# An antibody Fv against a Plectus sambesii CARD protein

An arginine in a loop stands out at this site, a positive charge just ahead of a helix lined with acidic side chains. Beyond them lies a largely hydrophobic patch. The target was a CARD domain-containing protein from Plectus sambesii, possibly a single domain of it, and the binder was an antibody Fv. Every structure and binding effect described here was predicted by computation, not measured.

Target sequence: MDELKQKAIKRHYANLVDCMNSLRVMDRLGHLLSLEEMDLIRKLQFTHQERTRELIAILLRKNEELRPFDCFIEALEDTDENHKTIAEAILKTYVCHLLVSSKCCKTFLTTAENMTMVLLSLRGAQERRFQMLEKLNTICKSLNSH

Starting binder: VH: QVQLVQSGAEVKKPGASVKVSCKASGYNITDYHLSWVRQAPGQGLEWMGVIKRGSRTKYAQKLQGRVTMTTDTSTSTAYMELRSLRSDDTAVYYCARSLVYALDVWGQGTTVTVSS VL: DIQMTQSPSSLSASVGDRVTITCRASEDVGIYLSWYQQKPGKAPKLLIYAVAILQTGVPSRFSGSGSGTDFTLTISSLQPEDFATYYCQQSRPGYTFGQGTKLEIK

This is the structural model for those sequences.
Amino acid sequence: MDELKQKAIKRHYANLVDCMNSLRVMDRLGHLLSLEEMDLIRKLQFTHQERTRELIAILLRKNEELRPFDCFIEALEDTDENHKTIAEAILKTYVCHLLVSSKCCKTFLTTAENMTMVLLSLRGAQERRFQMLEKLNTICKSLNSH
Amino acid sequence: QVQLVQSGAEVKKPGASVKVSCKASGYNITDYHLSWVRQAPGQGLEWMGVIKRGSRTKYAQKLQGRVTMTTDTSTSTAYMELRSLRSDDTAVYYCARSLVYALDVWGQGTTVTVSS
Amino acid sequence: DIQMTQSPSSLSASVGDRVTITCRASEDVGIYLSWYQQKPGKAPKLLIYAVAILQTGVPSRFSGSGSGTDFTLTISSLQPEDFATYYCQQSRPGYTFGQGTKLEIK
């Protein structure tokens, strides 16, 4: 996977580990993942967090020609509204990284005040989403313990 | 080399159906989403729907119940069928490869004329 | 449905002019904003995606900016081949196009 795309996913790593339903997301990645990779993630001895870490590690290692970032964003968007919110945050982070490497992005991010305001806005929205996702994660862990 | 080639112009009467084809080359049609967009004479672009990786569909609410989008992976061809045609369905119909953020490759368009 | 309103609906300009076209969304569309060029009798062509990122092969005289609901396409020095109709599109559900802006030679 391309370095800026990897950086975007890693920026949201804690939120993905806490809140992503790795099995549902993986079910939308069958065209990208091998049967062996899917079987590894399905192992019953893995916790929810371990499955998520493994899925992310597999995606980060995928060849860029396979479009693993786009496939991952699509899989998140197709899973549900909460995963779509995570997908939008990752995608915004990637676009911001692309804009930093260009003159237009340097202008957009030239003041500490603009950067601080963007980060505070994302942090505030993420904190509210995190609180809601923590409640959902508790419910999801309950359901996955069947 | 990525290319979308559409079927030829069609003339239909009100109440009929039309099925437009879109043949993809230079990529695997099941690796991408495909949208259909139409443009009435002298008007702007109207998104009709998407077929996601050749299987799952989502249609514009206005067209729900009248449109069907399918793929034939063996021929690398997508189809859009519009039923119960009306005169206001007269348009150029485009297929376009859909990415997460944009429609990056477009077919040449298929003119469909609905006249009584 | 998210409505996309372009301004102006048409404009006349000379070769070498700086041209600005605006697009306003009825709701926040985030970074899910793209721009297309369409010449008469031709299919639309993608120019810009994710607000500001140029599609491969698009000349650097084209640029995009904006955020949330207000977006701008700029052509820094108009060329003869740039006379066309321009559309914005949001892809944050429903895939809605603006009504278009026709750019004509003066």

Numbering runs sequentially along each chain, not by an antibody scheme. Binder residues are marked VH or VL, and all others belong to the target. Each design was built on the parent sequence, meaning the best one so far.

## The His31 and Arg67 loops

The first design carried VH R53N. What this variant did to predicted binding, relative to the parent sequence, was reduce it sharply. VH Arg53, in CDR-H2, had packed against His31 and hydrogen-bonded to it, despite lying near the like charge of Arg67. The variant had no reliable pose, suggesting that the long side chain helped anchor the starting arrangement.

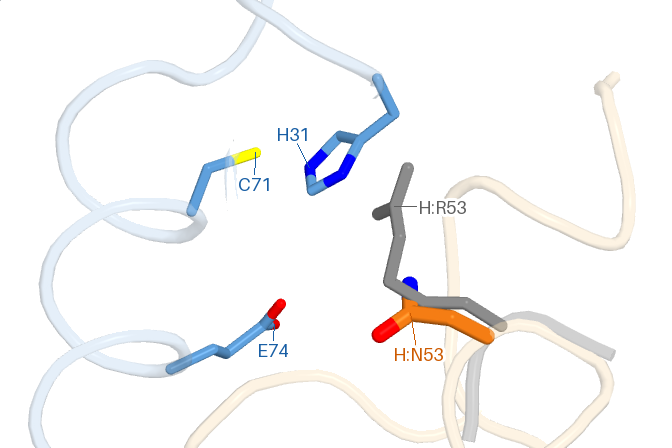
VH R53N overlaid on the parent pose near His31, Cys71 and Glu74, with the old side chain gray, the new one orange and target residues blue. Throughout, dashed lines are the polar contacts of just the one model drawn; a bond that most other predictions lack is treated as absent in the text.

As far as predicted binding went, VH Y32A/VH L99Y/VL R92N was highly detrimental. VH Tyr32 had rested against Arg67, VH Leu99 had grazed it, and VL Arg92 had formed a salt bridge with Glu88. No dependable pose emerged. Removing a ring and a charge pair together may have cost too much.

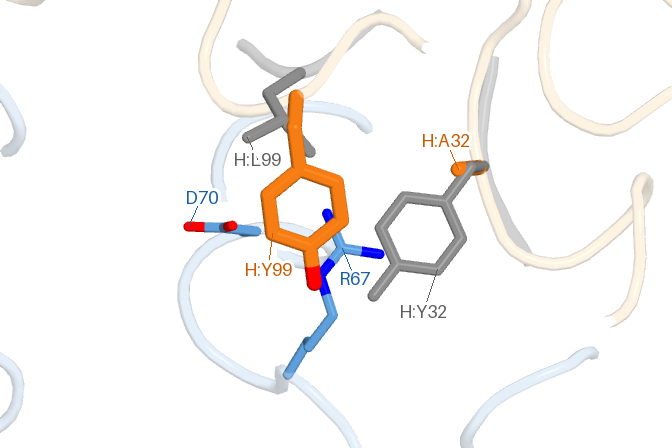
VH L99Y and VH Y32A overlaid on the parent pose beside Arg67 and Asp70.

The computed binding call for VH L99Q/VL G30D/VL P93Y was a large loss. VH Leu99 and VL Pro93 had only brushed Arg67 and Lys84, respectively, and VL Gly30 had no steady contact. The variant could not be placed with confidence, and those sparse contacts did not explain why.

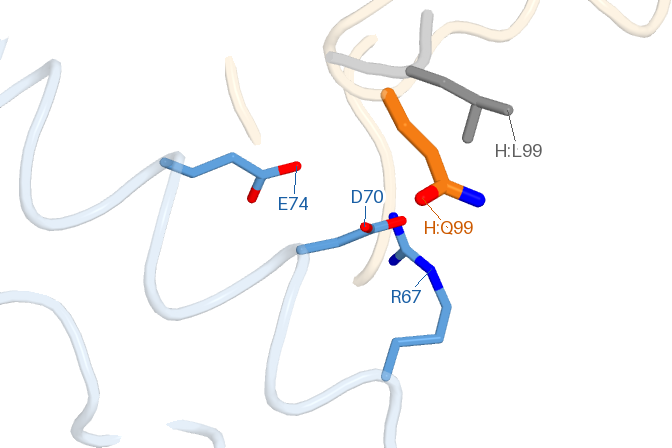
VH L99Q overlaid on the parent pose near Arg67, Asp70 and Glu74.

Under VH R53F/VH Y101L/VL Y32G, predicted affinity moved far downward. The changes removed the arginine bonded to His31 and two tyrosines that lay against Leu91, with VL Tyr32 also touching Glu88. Again the pose was uncertain, perhaps because several supports went at once.

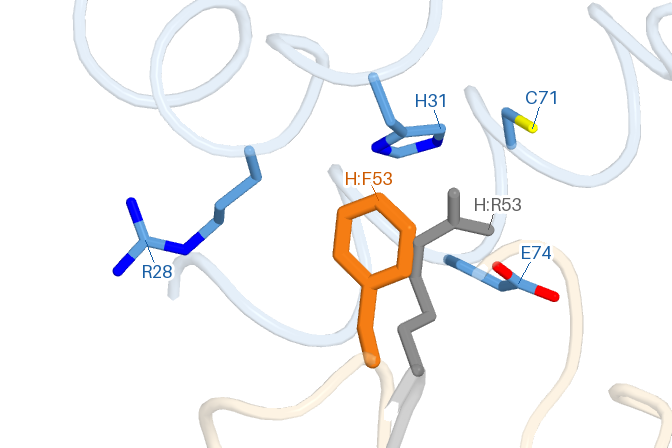
VH R53F overlaid on the parent pose near Arg28, His31, Cys71 and Glu74.

## The acidic helix and its flanks

With VH H33K, binding to the target rose, per the model. VH His33, in CDR-H1, had scarcely reached Glu74, whereas lysine packed against it, and VH Val100 gained contact with Asp70. A long, positive side chain plausibly suited this acidic surface. This design became the parent sequence.

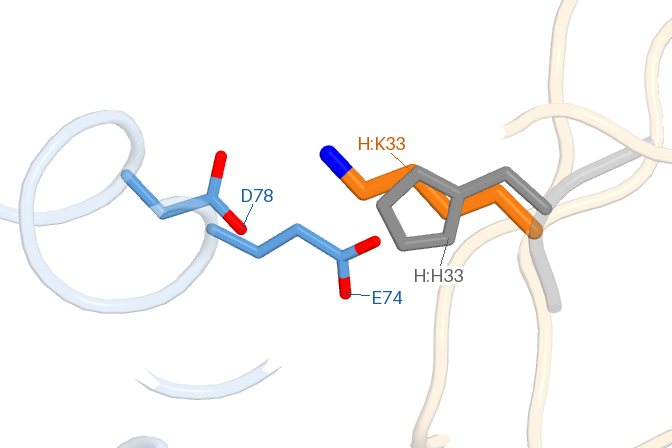
VH H33K beside Glu74 and Asp78.

The effect of VH Y32F/VL G30S/VL Q55D on predicted binding was to improve it greatly. The pose shifted, and the ring at VH 32 moved from Arg67 to His31. VL Ser30 hydrogen-bonded to Glu88, which glycine had only skimmed, and VL Asp55 came just within reach of Arg67, where glutamine had made no steady contact.

VH Asp31 traded its backbone bond to Arg67 for packing on His31, while VH Arg53 lost its hold on His31. VH Leu99 settled against Arg67, and VH Arg97 approached that like charge. No single change could be credited, and all three were carried forward.

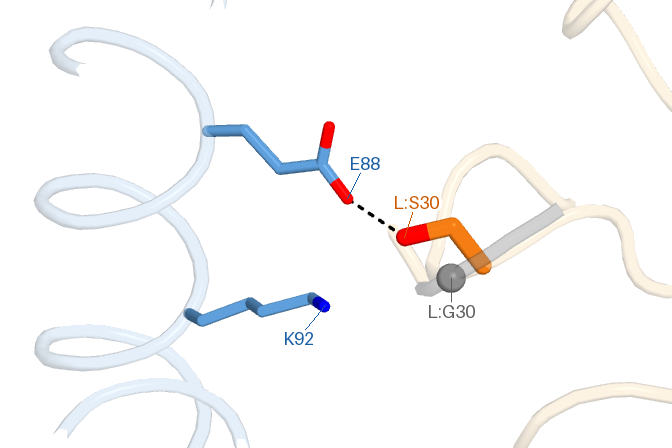
VL G30S beside Glu88 and Lys92.

For modelled binding, VH F32Y/VH V100H/VL R92N was detrimental. VH Tyr32 packed on His31 as phenylalanine had. VH His100 kept valine's contacts with Asp70, Ile73 and Glu74 and added hydrogen bonds to Asp70. However, VL Asn92 gave up the salt bridge to Glu88, and VH Leu99 lost its packing on Glu74. The extra hydrogen bonds apparently did not compensate.

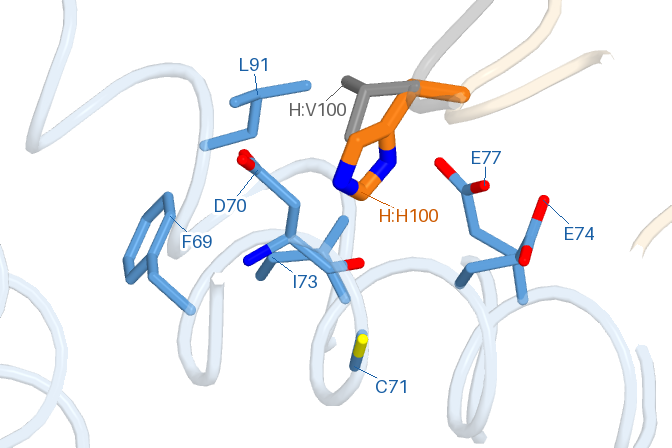
VH V100H amid Phe69, Asp70, Cys71, Ile73, Glu74, Glu77 and Leu91.

The predicted call for VH K52R/VH Y101R/VL Y32R was a gain. In CDR-H3, VH Tyr101 had packed on Glu77, and arginine now formed a salt bridge with it, although close to Lys84. In CDR-L1, VL Tyr32 had hydrogen-bonded to Glu77 and leaned on Glu88, and arginine bridged both. Neither residue at VH 52 made steady contact.

Better charge matching probably outweighed two losses, the packing of VH Val100 on Ile73 and the bridge from VL Arg92 to Glu88. All three changes entered the parent sequence.

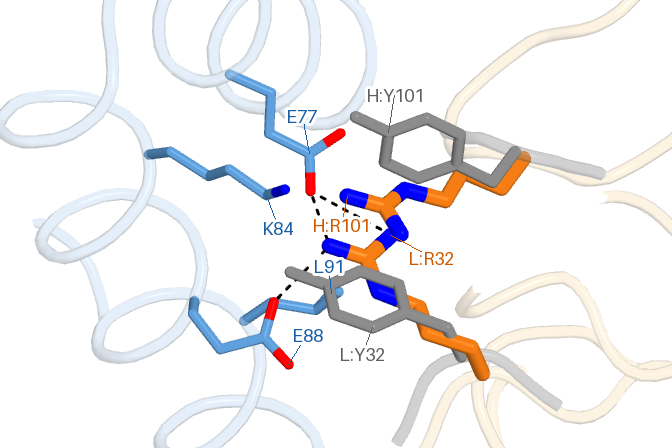
VL Y32R and VH Y101R with Glu77, Lys84, Glu88 and Leu91.

Under VH R97N/VH R101L/VL Y49T, computed affinity fell steeply. VH Asn97 removed a like charge near Arg67, but VH Leu101 exchanged the Glu77 salt bridge for packing on Leu91. The framework residue VL Tyr49 had hydrogen-bonded to Arg67 and Asp70, and the shorter threonine held neither. The pose shifted, and VH Lys33 lost a bridge it had formed with Asp78. New contacts, including VH Arg56 with Asp78, seemingly could not replace these polar anchors.

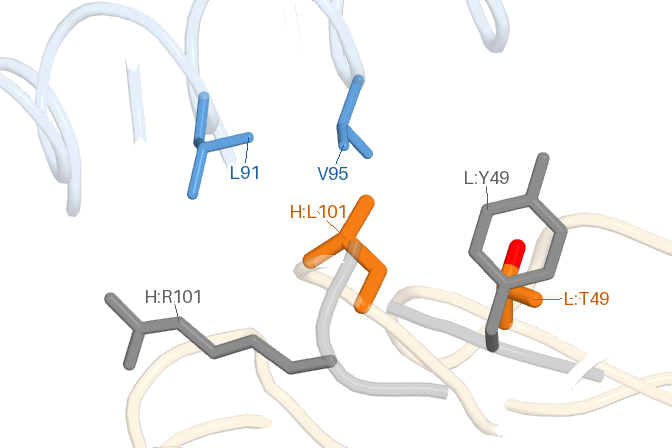
VH R101L and VL Y49T near Leu91 and Val95, with the old binder overlaid on the new pose.

With VH R97A/VH L99V/VL S30T, binding dropped heavily, per the model. VH Ala97 also removed the like charge near Arg67. VH Leu99 had packed across Arg67, Asp70 and Glu74, which the shorter valine hardly reached, while VL Thr30 skimmed Glu88 and Lys92 as serine had. VH Asp31 and VH Phe32 both left His31. Lost packing probably mattered more than relieved repulsion or a new bridge from VH Lys33 to Glu74.

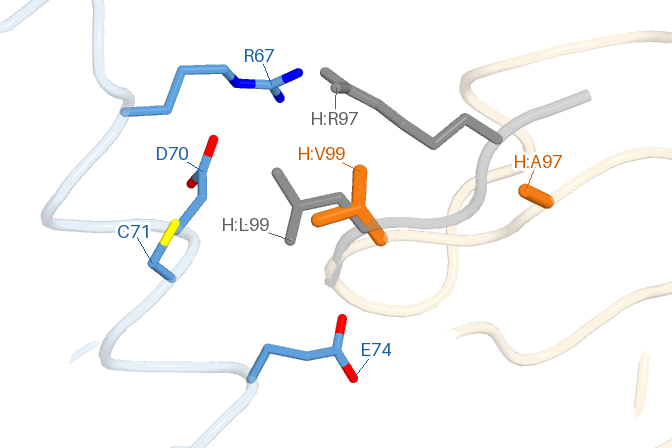
VH L99V and VH R97A near Arg67, Asp70, Cys71 and Glu74.

## Glu88 and the hydrophobic patch

What VL I31V did to predicted binding was essentially nothing. Valine kept isoleucine's packing on Leu91, Lys92 and Phe108, so one methyl group seemed dispensable. VL Arg32 gained contact with Leu91, while VL Ile53 lost Val95 and VL Asp55 lost a salt bridge with Arg67. The parent sequence was retained.

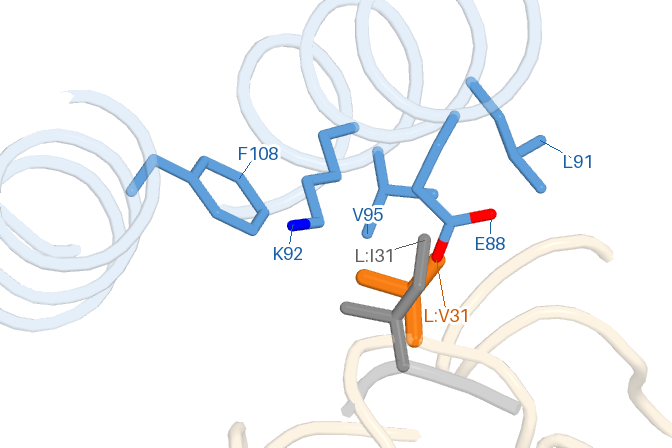
VL I31V among Glu88, Leu91, Lys92, Val95 and Phe108.

As far as modelled binding went, VL R32Y was neutral. Restoring tyrosine replaced salt bridges to Glu77 and Glu88 with a hydrogen bond and packing on Glu88. Either partner appeared to satisfy that glutamate, so this arginine was probably not essential to the earlier gain. It nevertheless stayed in the parent sequence.

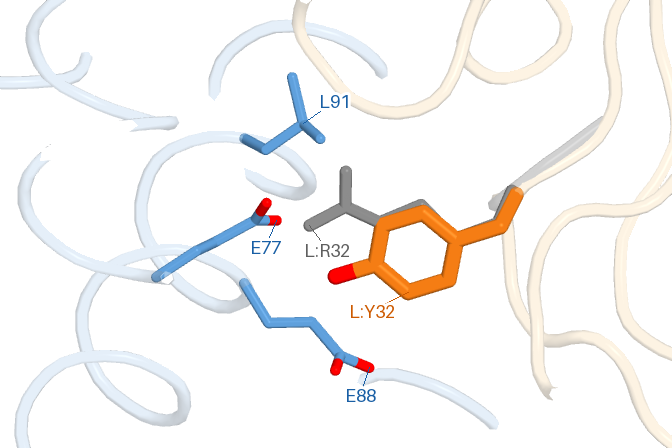
VL R32Y near Glu77, Glu88 and Leu91, with the old binder overlaid on the new pose.

The predicted call for VH K33N/VL V51I/VL I53F was a large loss. VH Asn33 lost lysine's bridge to Asp78 and only grazed Glu74. In CDR-L2, VL Ile51 brushed Val95 where valine had made no steady contact, and VL Phe53 added Phe69 and Leu91 to isoleucine's contacts with Tyr94, Val95 and Leu98. Yet VL Tyr49 lost its bond to Arg67, VL Ala50 left Leu91, and VL Ser67 left Phe108. The missing charge, a ring displacing its neighbors, or both could have been responsible.

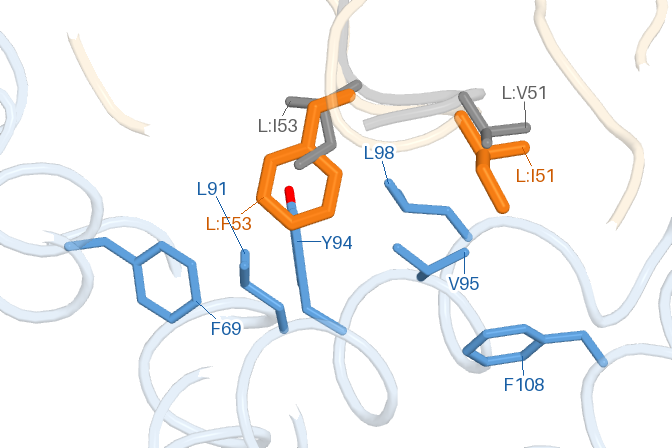
VL I53F and VL V51I with Phe69, Leu91, Tyr94, Val95, Leu98 and Phe108.

## The rim near His31

Under VH R53P/VH K58N/VH S98I, predicted affinity did not move appreciably. By now VH Arg53 only skimmed Asp27, Arg28 and His31, and proline made no steady contact. VH 58 stayed clear of the target, and VH 98 grazed Glu74 as either residue. These peripheral changes were not kept.

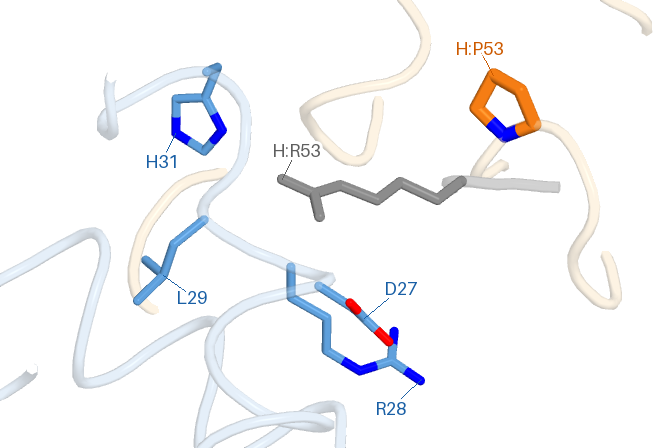
VH R53P near Asp27, Arg28, Leu29 and His31.

With VH R53H alone, binding held steady, per the model, and the parent sequence stood. Histidine gave up arginine's faint contacts at no evident cost. The contrast with the first design suggested that the importance of this position depended on the pose.

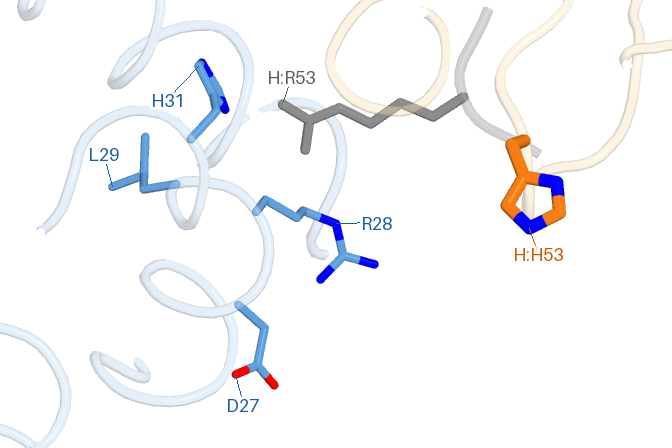
VH R53H near Asp27, Arg28, Leu29 and His31.

## CDR-H3 between the helices

What VH S98L/VH R101W/VL I53G did to computed binding was reduce it severely. VH Leu98 lost serine's slight touch on Glu74, and VH Trp101 abandoned the Glu77 bridge to pack on Phe69 and Leu91. VL Gly53 kept only a trace of isoleucine's hydrophobic contacts, at Leu98. VH Leu99 and VH Val100 also lost their hold on Glu74, and VL Tyr49 its bond to Arg67. Both the acidic and the hydrophobic parts of the interface had probably weakened.

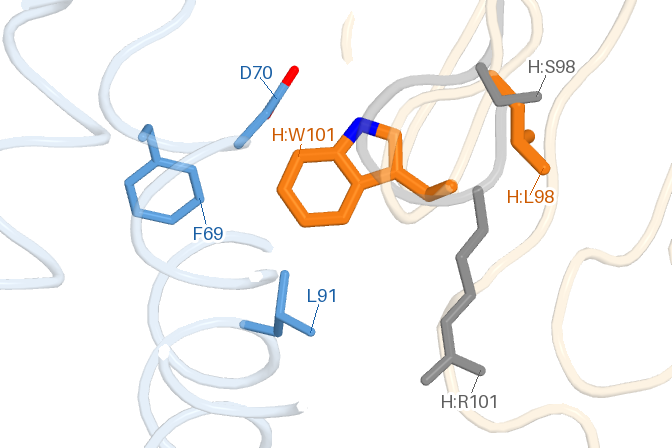
VH R101W and VH S98L near Phe69, Asp70 and Leu91, with the old binder overlaid on the new pose.

For predicted binding, VH V100Y was strongly detrimental. Tyrosine kept the backbone hydrogen bond to Glu74 but exchanged valine's packing on Asp70 for Ile73, Glu74 and Leu91. VH Lys33 also gained a bridge to Glu74. These contacts did not explain the loss, although the earlier histidine design was also consistent with a ring fitting poorly here.

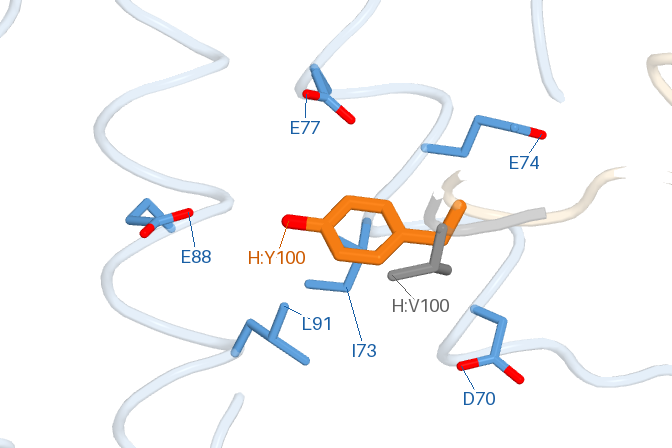
VH V100Y among Asp70, Ile73, Glu74, Glu77, Glu88 and Leu91.

## What the target wants

The eighth design was the best overall, with a confidently modelled interface and far better predicted binding than the start. It combined VH Y32F/H33K/K52R/Y101R with VL G30S/Y32R/Q55D.

Final binder: VH: QVQLVQSGAEVKKPGASVKVSCKASGYNITDFKLSWVRQAPGQGLEWMGVIRRGSRTKYAQKLQGRVTMTTDTSTSTAYMELRSLRSDDTAVYYCARSLVRALDVWGQGTTVTVSS VL: DIQMTQSPSSLSASVGDRVTITCRASEDVSIRLSWYQQKPGKAPKLLIYAVAILDTGVPSRFSGSGSGTDFTLTISSLQPEDFATYYCQQSRPGYTFGQGTKLEIK

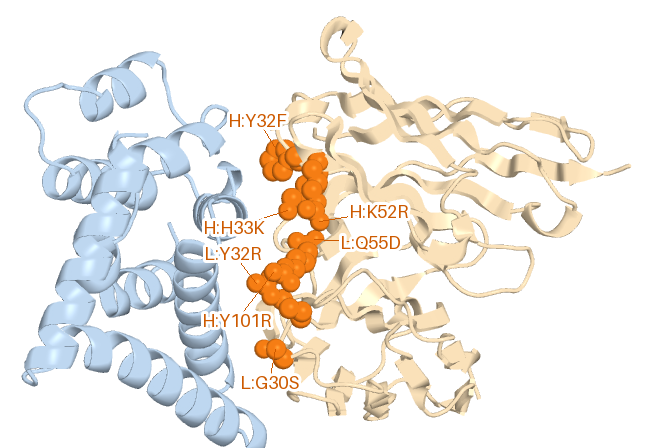
The final complex, with the target pale blue, the binder pale orange and side chains that differ from the start as orange spheres.

The predictions favored long, positive side chains along the acidic helix: VH Lys33 against Glu74 and Asp78, and VH Arg101 against Glu77. Only the lysine's benefit was shown in isolation. Arg67 was met by VH Asp104 and VL Asp55, with VL Tyr49 bonding to both Arg67 and Asp70. Glu88 accepted arginine or tyrosine at VL 32.

For packing, the predictions favored VH Phe32 on His31 and Cys71, VH Leu99 across Arg67, Asp70 and Glu74, and a compact VH Val100. The patch around Leu91, Val95, Leu98 and Phe108 suited branched aliphatic side chains, with isoleucine or valine at VL 31 and isoleucine at VL 53. VH 53 tolerated substitution once the pose had shifted.

The clearest change to avoid was tyrosine at VH 100. On the weaker evidence of combined changes, the predictions also argued against removing the positive charge at VH 33, 97 or 101, shortening VH Leu99 or VL Tyr49, and putting glycine or phenylalanine at VL 53.